# Tuning a minibinder against nucleoside 2-deoxyribosyltransferase

The target is nucleoside 2-deoxyribosyltransferase from a marine sediment metagenome.

Target sequence: MFVYLAGPIKKDVQENKIYRARATKYLQDLKIDVFDPASAWAGGTQVYSTSHSAALINLMAIKQSAVVLAHYHPSSFGTALEIGYALAFNKPVVVWGTGVMEATSTMLRHPQIHRYDRLEEALASVAMLLLGPGSRSPRESQE

Starting binder sequence: MDFDDDLDLEDFAGFSEDEVDEALAEYFRKNPGFNKTTRNVYLSAAKLISRSGDFDAALARLL

Predicted complex (target, then binder):
């Protein structure tokens, strides 16, 4: 099972790199696999331009994923479409970012959407969804 | 089939699943930066195109 990392790629490049690197490290430290479209396209940006292969690959990855983690951007249509696709297949979606809790869109109230202001909270939620109540930090399990 | 630096999924429309397996194994050998999860997603996508007969039919099945 794996987590799909949604969010804008070409906008706010530094913030997106930090998010994707931190999410990947956190999840891999928990032995949770990651599909990161930014990493999958590092040498393959031409795939987007020649065959729509990127769209098919990303939709396949979302459909096969266990959880979608999404960086909230109010103006990102690509991220919104990926979230909508995930919801159609009853995938849990964890959305994080500035303003997500104040967002007025009624779609963000969907029962499969879990909203957090901070990435650390969102990653803990992803871990809970995948590993369940029995998943505890090594410090907690030492008691 | 000889894949250039770019992977073109449309090429799999005429392939059997065994031909997909062979072609993608060659592609990932030439392009070793993909982790197992990513390779498995590519494999699933290529096989869907193979089963569907063309790229647009495969995309429609996903939507």
């Amino acid at each position: 099972m794996f987590v799909y990392l949604a969010g804008p790629i070409k906008k706010d490049v530094q913030e997106n790199k930090i998010y994707r690197a931190r999410a990947t490290k956190y999840l891999q430290d928990l032995k949770i696999d990651v599909f990161d479209p930014a990493s999958a396209w590092a040498g393959g940006t031409q795939v987007y331009s020649t065959s729509h292969s990127a769209a098919l690959i990303n939709l396949m990855a979302i459909k096969q994923s266990a959880v979608v983690l999404a960086h909230y951007h109010p103006s990102s249509f690509g991220t919104a479409l990926e979230i909508g696709y995930a919801l159609a297949f009853n995938k849990p979606v964890v959305v994080w970012g500035t303003g997500v809790m104040e967002a007025t869109s009624t779609m963000l109230r969907h029962p499969q959407i879990h909203r957090y202001d901070r990435l650390e909270e969102a990653l803990a939620s992803v871990a809970m969804l995948l590993l369940g109540p029995g998943s505890r930090s090594p410090r907690e399990s030492q008691e | 089939m000889d894949f250039d630096d770019d992977l073109d999924l449309e090429d799999f429309a005429g392939f059997s699943e065994d031909e997909v397996d062979e072609a993608l194994a060659e592609y990932f050998r030439k392009n070793p930066g993909f982790n197992k999860t990513t390779r498995n997603v590519y494999l699933s996508a290529a096989k869907l195109i193979s089963r569907s007969g063309d790229f647009d039919a495969a995309l429609a099945r996903l939507l």

Every structure and binding outcome here comes from a computed prediction of the interface, not from a measurement.

## Step 1: L9->Y, A45->S, L48->M, L62->W

Should we worry that these mutations might wreck binding? Binder L9 rests on target S53 and I57, while A45 grazes target M60 and L48 presses against it. Binder L62 covers target L56, L59 and M60.

Yes, predicted binding falls sharply, so the starting design remains the baseline, the best design so far. No reliable binding pose emerges. Tyrosine and tryptophan may be too bulky for the leucine sites, though any of the mutations could be responsible.

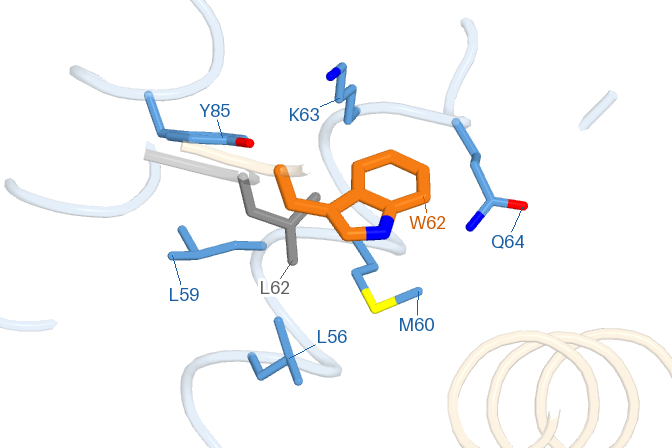
L62->W beside target L56, L59, M60 and Y85, with the old side chain gray, the new one orange and target residues blue. Dashes in these pictures mark polar contacts in a single prediction; the text counts only contacts that most of the models share.

## Step 2: L7->I, N35->T, F55->H, L59->E

Is this variant a gain, a loss or neutral? Binder F55 lies against target H52, S53 and L56, and binder L59 also meets L56. The binder's L7 and N35 make only glancing contact.

It is a predicted loss, and the baseline stays. The binder shifts: its H55 keeps target H52 and L56, E59 only skims them, I7 grazes target S49 and T35 has no stable partner. Polar side chains probably make a poorer cover for the target's greasy L56.

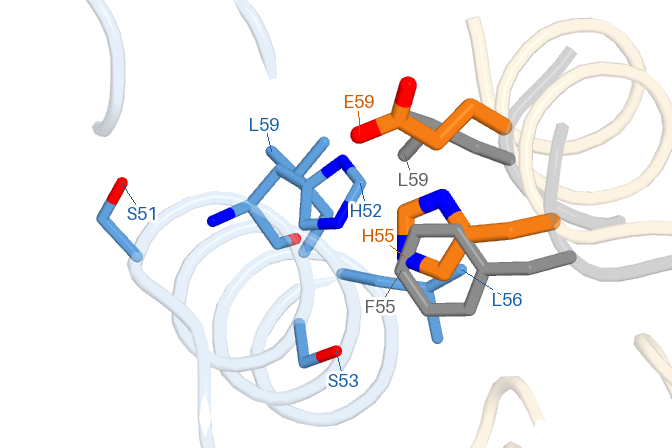
F55->H and L59->E near target H52, S53 and L56.

## Step 3: L7->M, Y42->L

Would you expect this pair to help the binder engage? Its loop residue L7 brushes target V47 and S53, and its Y42, in helix 2, leans on target I57.

No, it should hinder engagement severely, and it is dropped. The binder cannot be placed with confidence. Perhaps leucine lacks the reach and broad face of tyrosine.

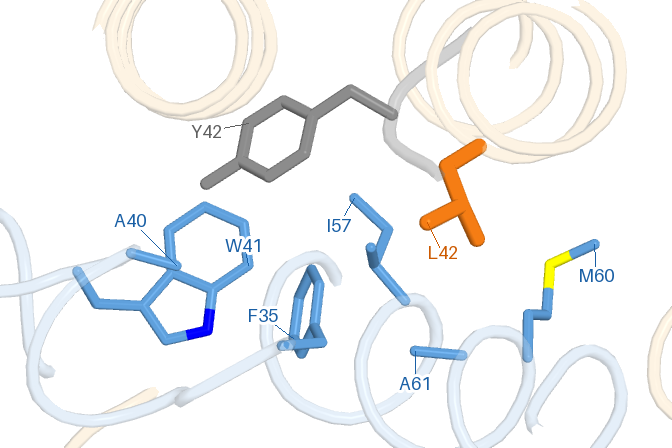
Y42->L among target F35, W41 and I57.

## Step 4: V41->R, S44->Y

Is there reason to fear these helix 2 mutations? Binder V41 nestles among target F2, F35, M60 and A61, while S44 touches target M60 and hydrogen-bonds to Q64.

Yes, modelled binding is far worse, so neither is kept. There is no dependable pose to inspect, but a long, charged arginine seems ill suited to a hydrophobic pocket, and tyrosine may add crowding.

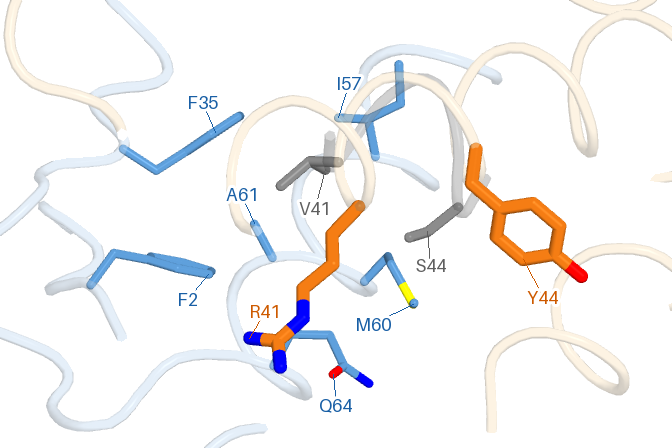
V41->R and S44->Y facing target F2, F35, M60 and Q64.

## Step 5: D6->N, V41->L, I49->K, F55->Y

Does this set count as a gain, a loss or no change? Binder D6 skims target Q46, V41 fills the hydrophobic pocket, and I49 and F55 both contact target L56.

It counts as a large predicted loss, leaving the baseline intact. No convincing complex appears. Even leucine may overfill the pocket, or lysine may sit badly beside target L56.

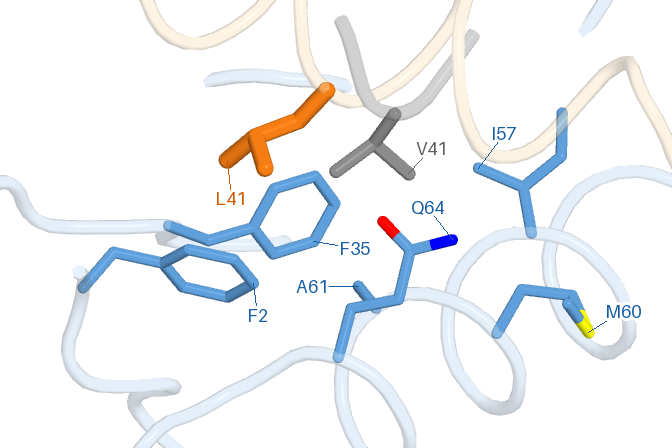
V41->L with target F2, F35, M60 and A61.

## Step 6: E10->D, K36->R, S44->D, A45->S

Are these mutations likely to help engagement? Binder E10 and K36 have no lasting target contacts. Binder S44 meets target M60 and Q64, and A45 lightly touches target L56, I57 and M60.

Yes, they are predicted to help, and all four enter the baseline. Binder D10 gains a hydrogen bond to target H52, and R36 brushes target D33. Binder D44 and S45 retain their predecessors' contacts, although I49 stops packing against target L56 and F55 against S53. The new bond may anchor the loop, and aspartate may be a better hydrogen-bond acceptor for target Q64.

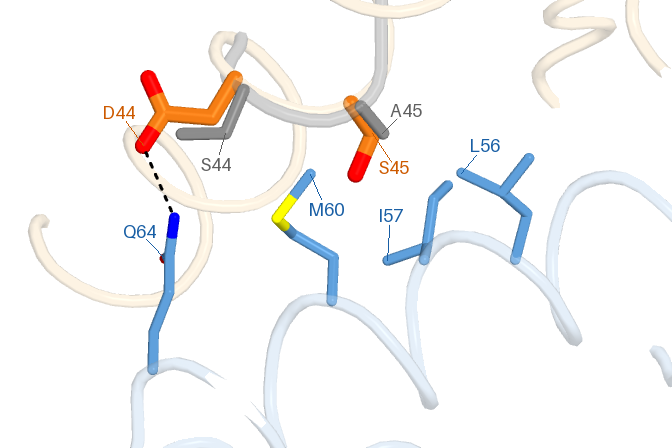
S44->D and A45->S alongside target L56, I57, M60 and Q64.

## Step 7: R36->V, A58->S

Could this pair spoil binding? Binder R36 only grazes target D33, and A58, in helix 3, just reaches target L56.

Yes, binding is expected to worsen greatly, and the pair is discarded. Binder V36 loses touch with the target, yet S58 and I49 now press on target L56, and L7 gains a backbone hydrogen bond with target S53. Losing a positive charge near target D33 may matter, but the contacts do not explain so large a drop.

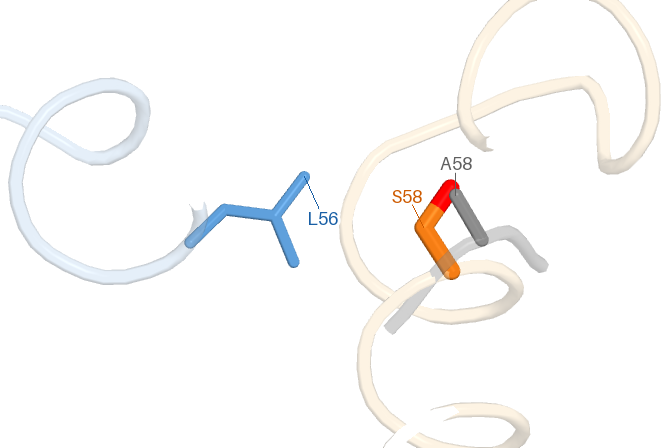
A58->S next to target L56.

## Step 8: N35->S, Y42->M

Gain, loss or neutral for this combination? In the baseline, binder N35 hydrogen-bonds to the backbone of target V34. Binder Y42 rests on target F35 and I57 and hydrogen-bonds to Y48.

The prediction is a heavy loss, so the baseline holds. The binder adopts another pose, with its S35 disengaged and M42 among target F2, F35, M60 and A61, the pocket binder V41 fills in the baseline. The original hydrogen bonds may help keep helix 2 in register.

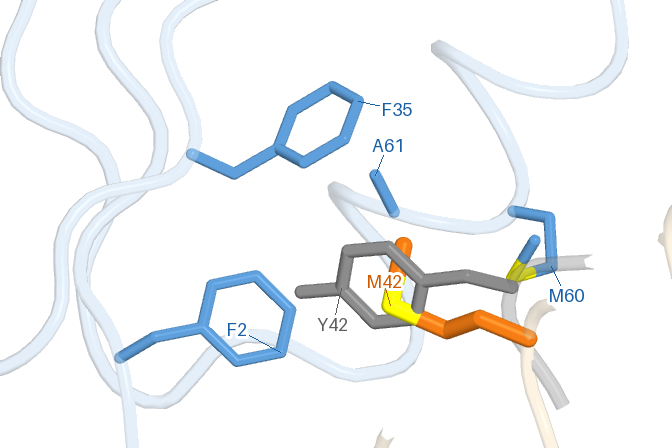
Y42->M with target F2, F35, M60 and A61, the baseline binder overlaid on the variant's pose.

## Step 9: V41->Q, L48->V, A58->V, L62->K

Would these mutations improve the binder's grip? Its V41, L48 and L62 surround target M60, while its A58 skims target L56.

No, the modelled grip is much weaker, and none is retained. The variant finds no trustworthy pose. Glutamine and lysine are costly to bury against hydrophobic surface, which plausibly undermines both sites.

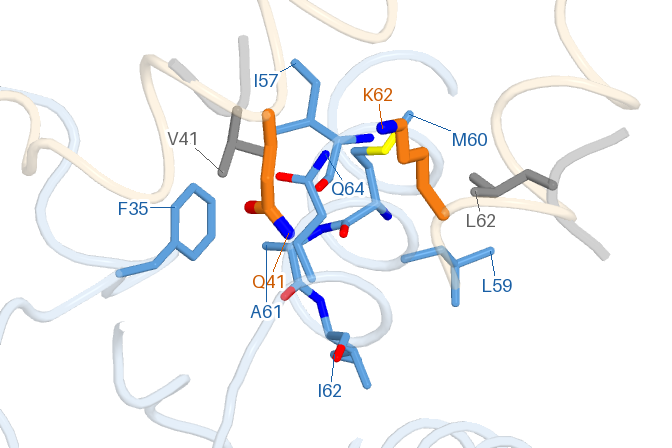
V41->Q and L62->K overlaid on the baseline pose, near target F35, L59, M60 and Q64.

## Step 10: F15->L, F55->Y

Should this pair make us nervous about binding? Binder F15 sits in a loop with no regular target partner, and F55, in helix 3, lies against target H52 and L56.

No, it is predicted to enhance binding, and both mutations join the baseline. Binder Y55 keeps the ring contacts and adds a hydrogen bond to the backbone of target H52, while L15 stays off the interface. The added hydroxyl is the likelier contributor, though it is not tested alone. That suggests step 5 suffers from its other mutations.

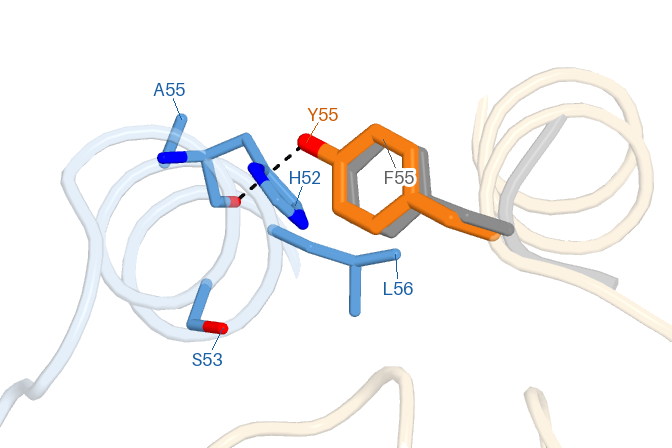
F55->Y beside target H52, S53, A55 and L56.

## Step 11: L59->F, L62->Y

Do these helix 3 aromatics bring a gain, a loss or neither? Binder L59 brushes target L56 and L59. Binder L62 covers those two and M60, and makes a backbone hydrogen bond with target Y85.

They bring a steep predicted loss and are set aside. Binder F59 meets target L59, but Y62 trades the leucine's contacts for a backbone hydrogen bond with target K63. Helix 2 also loses some packing, suggesting that the rings pry the surfaces apart.

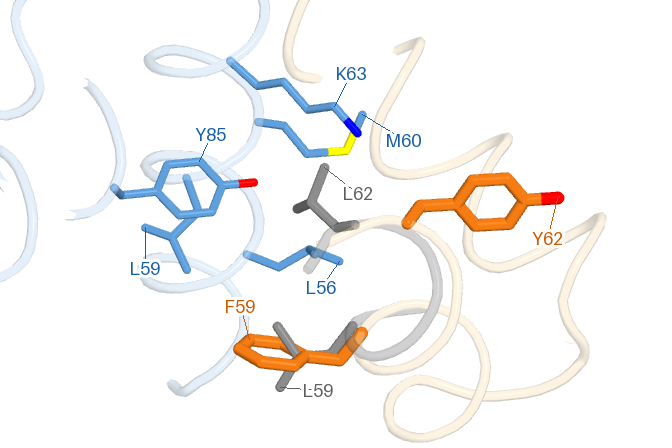
L62->Y and L59->F opposite target L56, L59, M60, K63 and Y85.

## Step 12: D8->V, L9->T, Y27->L, S45->W

Might this set help the binder engage? Its L9 contacts target S53, L56 and I57, and its S45 sits lightly over target L56, I57 and M60. Binder D8 grazes target H52 and S53, while Y27 has no consistent contact.

No, predicted engagement is far poorer, and the baseline stands. No pose is credible. Tryptophan probably cannot fit where serine sits, and threonine offers less hydrophobic surface than leucine.

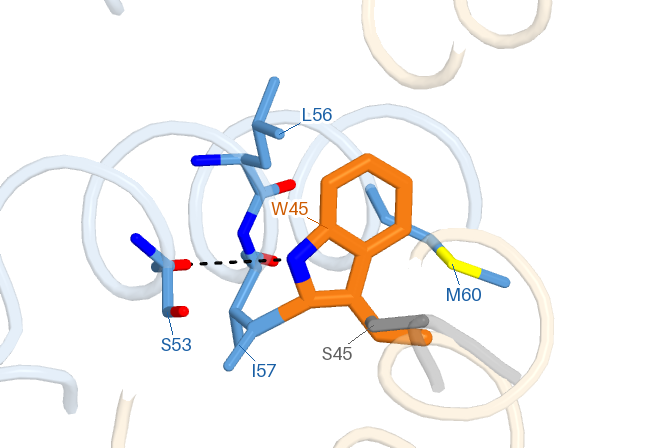
S45->W facing target S53, L56, I57 and M60.

## Step 13: Y42->F, S45->G

Is trimming these side chains a risk to binding? Binder Y42 now leans on target V47 and I57, and S45 skims target L56, I57 and M60.

Yes, computed binding drops a long way, so neither carries forward. Binder F42 contacts target A40, W41 and I57, and G45 keeps the light contacts. Elsewhere, target L56 gains contacts with binder I49 and Y55 but loses L9, and binder D44 leaves target M60. Glycine may destabilize helix 2, and the tyrosine hydroxyl may help position its ring.

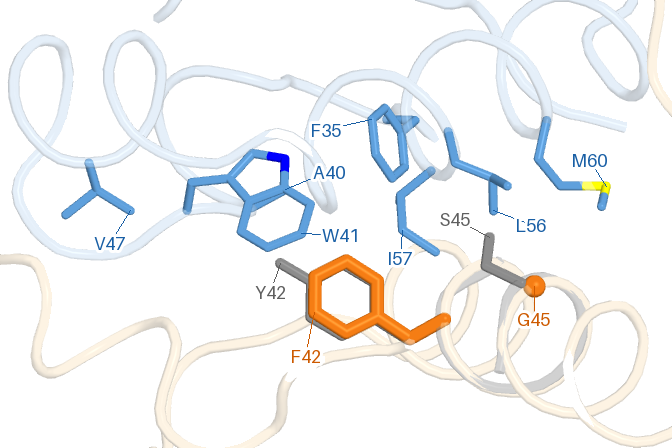
Y42->F and S45->G among target A40, W41, V47 and I57.

## Step 14: L9->F, G33->W

Are these loop mutations a gain, a loss or a draw? Binder L9 lies across target S53, L56 and I57, and G33 just reaches target W41 and A42.

They are a large predicted loss, and the baseline is unchanged. Binder F9 keeps target S53 and I57 but loses L56, which gains contacts from binder I49, Y55 and L59. Binder W33 only grazes target W41. The contacts give no clear explanation, although the loop may need glycine's flexibility.

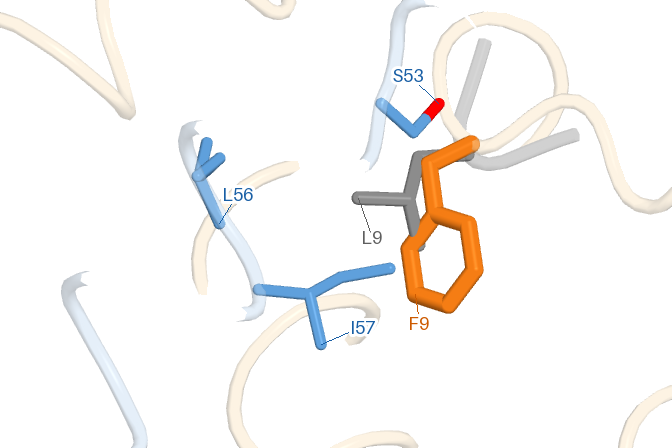
L9->F beside target S53, L56 and I57.

## Step 15: D10->E, V41->P

Would you expect better engagement from this pair? Binder D10 hydrogen-bonds to target H52, and V41 occupies the pocket lined by target F2, F35, M60 and A61.

No, engagement is expected to suffer badly, and the pair is rejected. The binder's placement becomes uncertain. Proline lacks a backbone amide hydrogen and may distort helix 2, while the longer glutamate may miss target H52, as it does in the starting design.

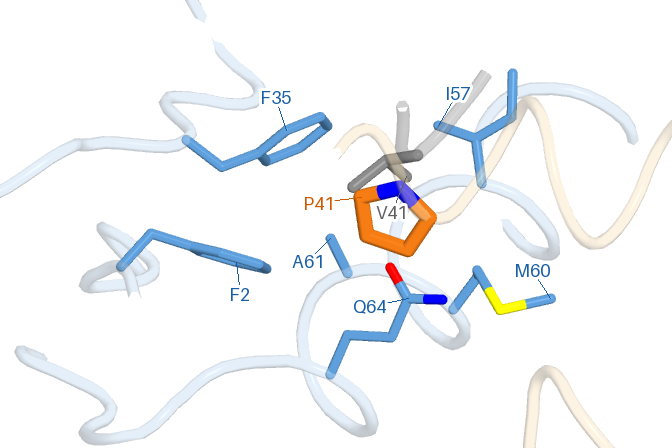
V41->P overlaid on the baseline pose, with target F2, F35, M60 and A61.

## Step 16: L7->A, Y27->F

Need we worry about these peripheral mutations? Binder L7 brushes target Y48, S53 and I57, and Y27, in helix 1, has no stable target partner.

Yes, binding is predicted to be much worse, so we keep the baseline. Binder A7 disengages and F27 skims target V47. Although binder I49 and Y55 gain contacts, L9 loses target L56 and D10 loses its bond to target H52. A sizeable side chain at position 7 may brace that loop.

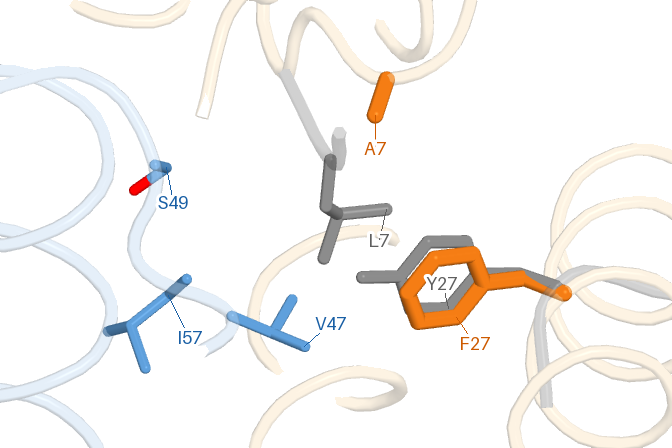
L7->A and Y27->F near target V47, S49 and I57.

## Step 17: L9->F, V41->F, Y42->F, R61->Q

Where does this variant fall: gain, loss or neutral? Binder L9 and Y42 share target I57, V41 sits in its hydrophobic pocket, and R61 grazes target K63.

It is a major predicted loss and is not adopted. Without a reliable pose, the cause is uncertain, but phenylalanine at position 41 is a natural suspect in a space that accommodates valine.

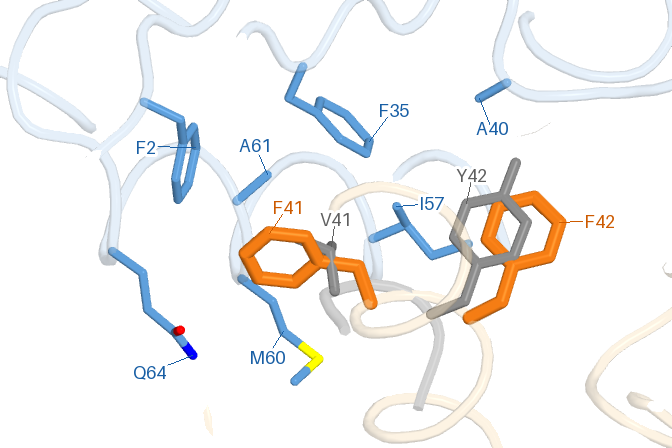
V41->F and Y42->F with target F2, F35, I57 and M60.

## Step 18: V41->M, L62->F

Could these larger hydrophobic residues aid engagement? Binder V41 meets target F2, F35, M60 and A61, while L62 covers target L56, L59 and M60 and bonds through the backbone to Y85.

No, they should hinder it greatly, and both are left behind. Binder M41 swaps target M60 for Q64. Binder F62 spreads onto target K63 and Y85 but loses the hydrogen bond, and D44 loses both target M60 and Q64. The extra bulk seems to unseat neighbouring interactions.

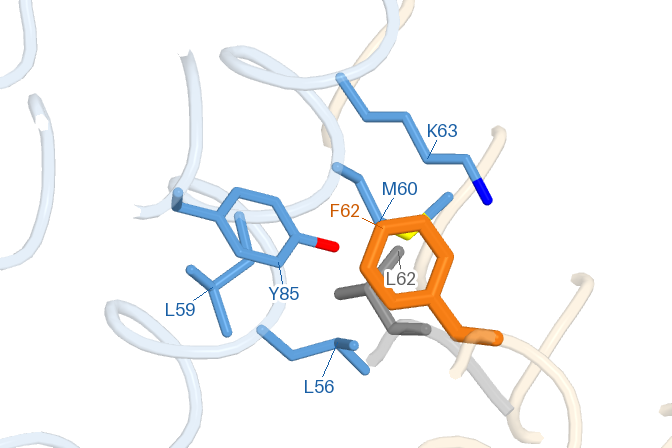
L62->F against target L56, L59, M60, K63 and Y85.

## Step 19: D6->E, L7->F

Should we fear for binding with these loop mutations? Binder D6 rests on target S49, and L7 lightly touches target Y48, S53 and I57.

No, binding is predicted to improve, and this becomes the baseline. Binder E6 has no lasting contact, while F7 settles against target I57. The ring may bury hydrophobic surface that leucine only skims, though the effects of the two mutations cannot be separated.

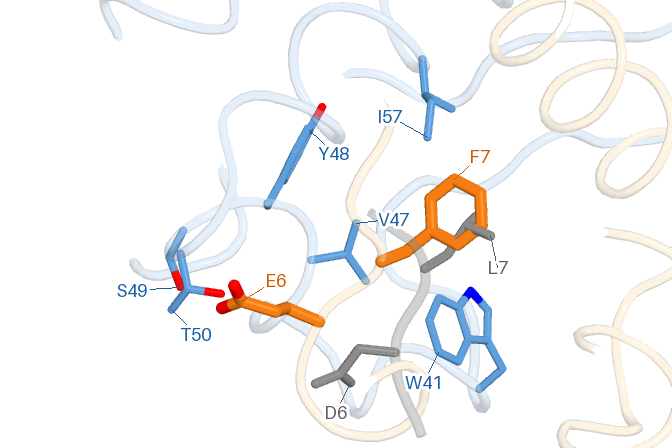
L7->F and D6->E near target V47, Y48, S49 and I57.

## What this target wants from a binder

The best design overall comes from step 19: MDFDDEFDLDDFAGLSEDEVDEALAEYFRKNPGFNRTTRNVYLDSAKLISRSGDYDAALARLL

It carries D6->E, L7->F, E10->D, F15->L, K36->R, S44->D, A45->S and F55->Y. Its interface is confidently modelled, and its predicted binding is far better than the starting design's.

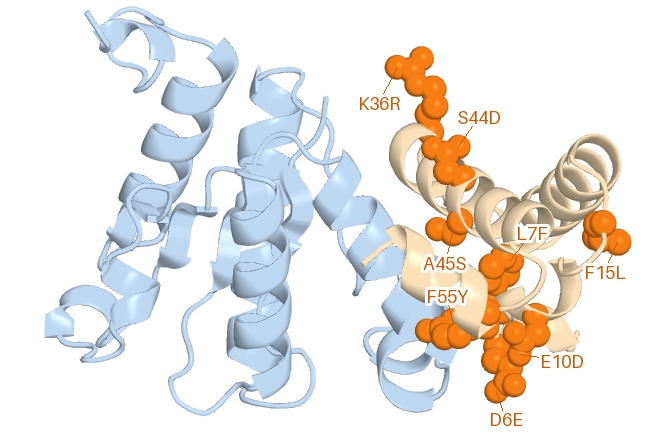
The whole final complex, with the target pale blue, the binder pale orange and side chains that differ from the start as orange spheres.

The predictions favor closely fitted hydrophobic cover for target F35, L56, I57, L59 and M60. On the binder, that means a compact valine at 41, leucines at 9, 48 and 62, phenylalanine at 7 and tyrosine at 42, with a small residue such as serine at 45.

Around this core, they favor hydrogen bonds: binder D10 to target H52, binder Y55 to that histidine's backbone, and binder D44 to target Q64. In the final model, binder N35 and T37 also bond to target V34 and D33, respectively.

The predictions disfavor variants with larger, polar or proline residues at binder position 41, aromatics at 9 or 62, lysine at 62, replacements for Y42, or glycine or tryptophan at 45. Each mutation is tested alongside others, so these preferences are inferred from combinations. Extra contacts alone are a poor guide, since several variants gain them and still fare far worse. The favored designs keep the hydrophobic core residues and add interactions around their edge.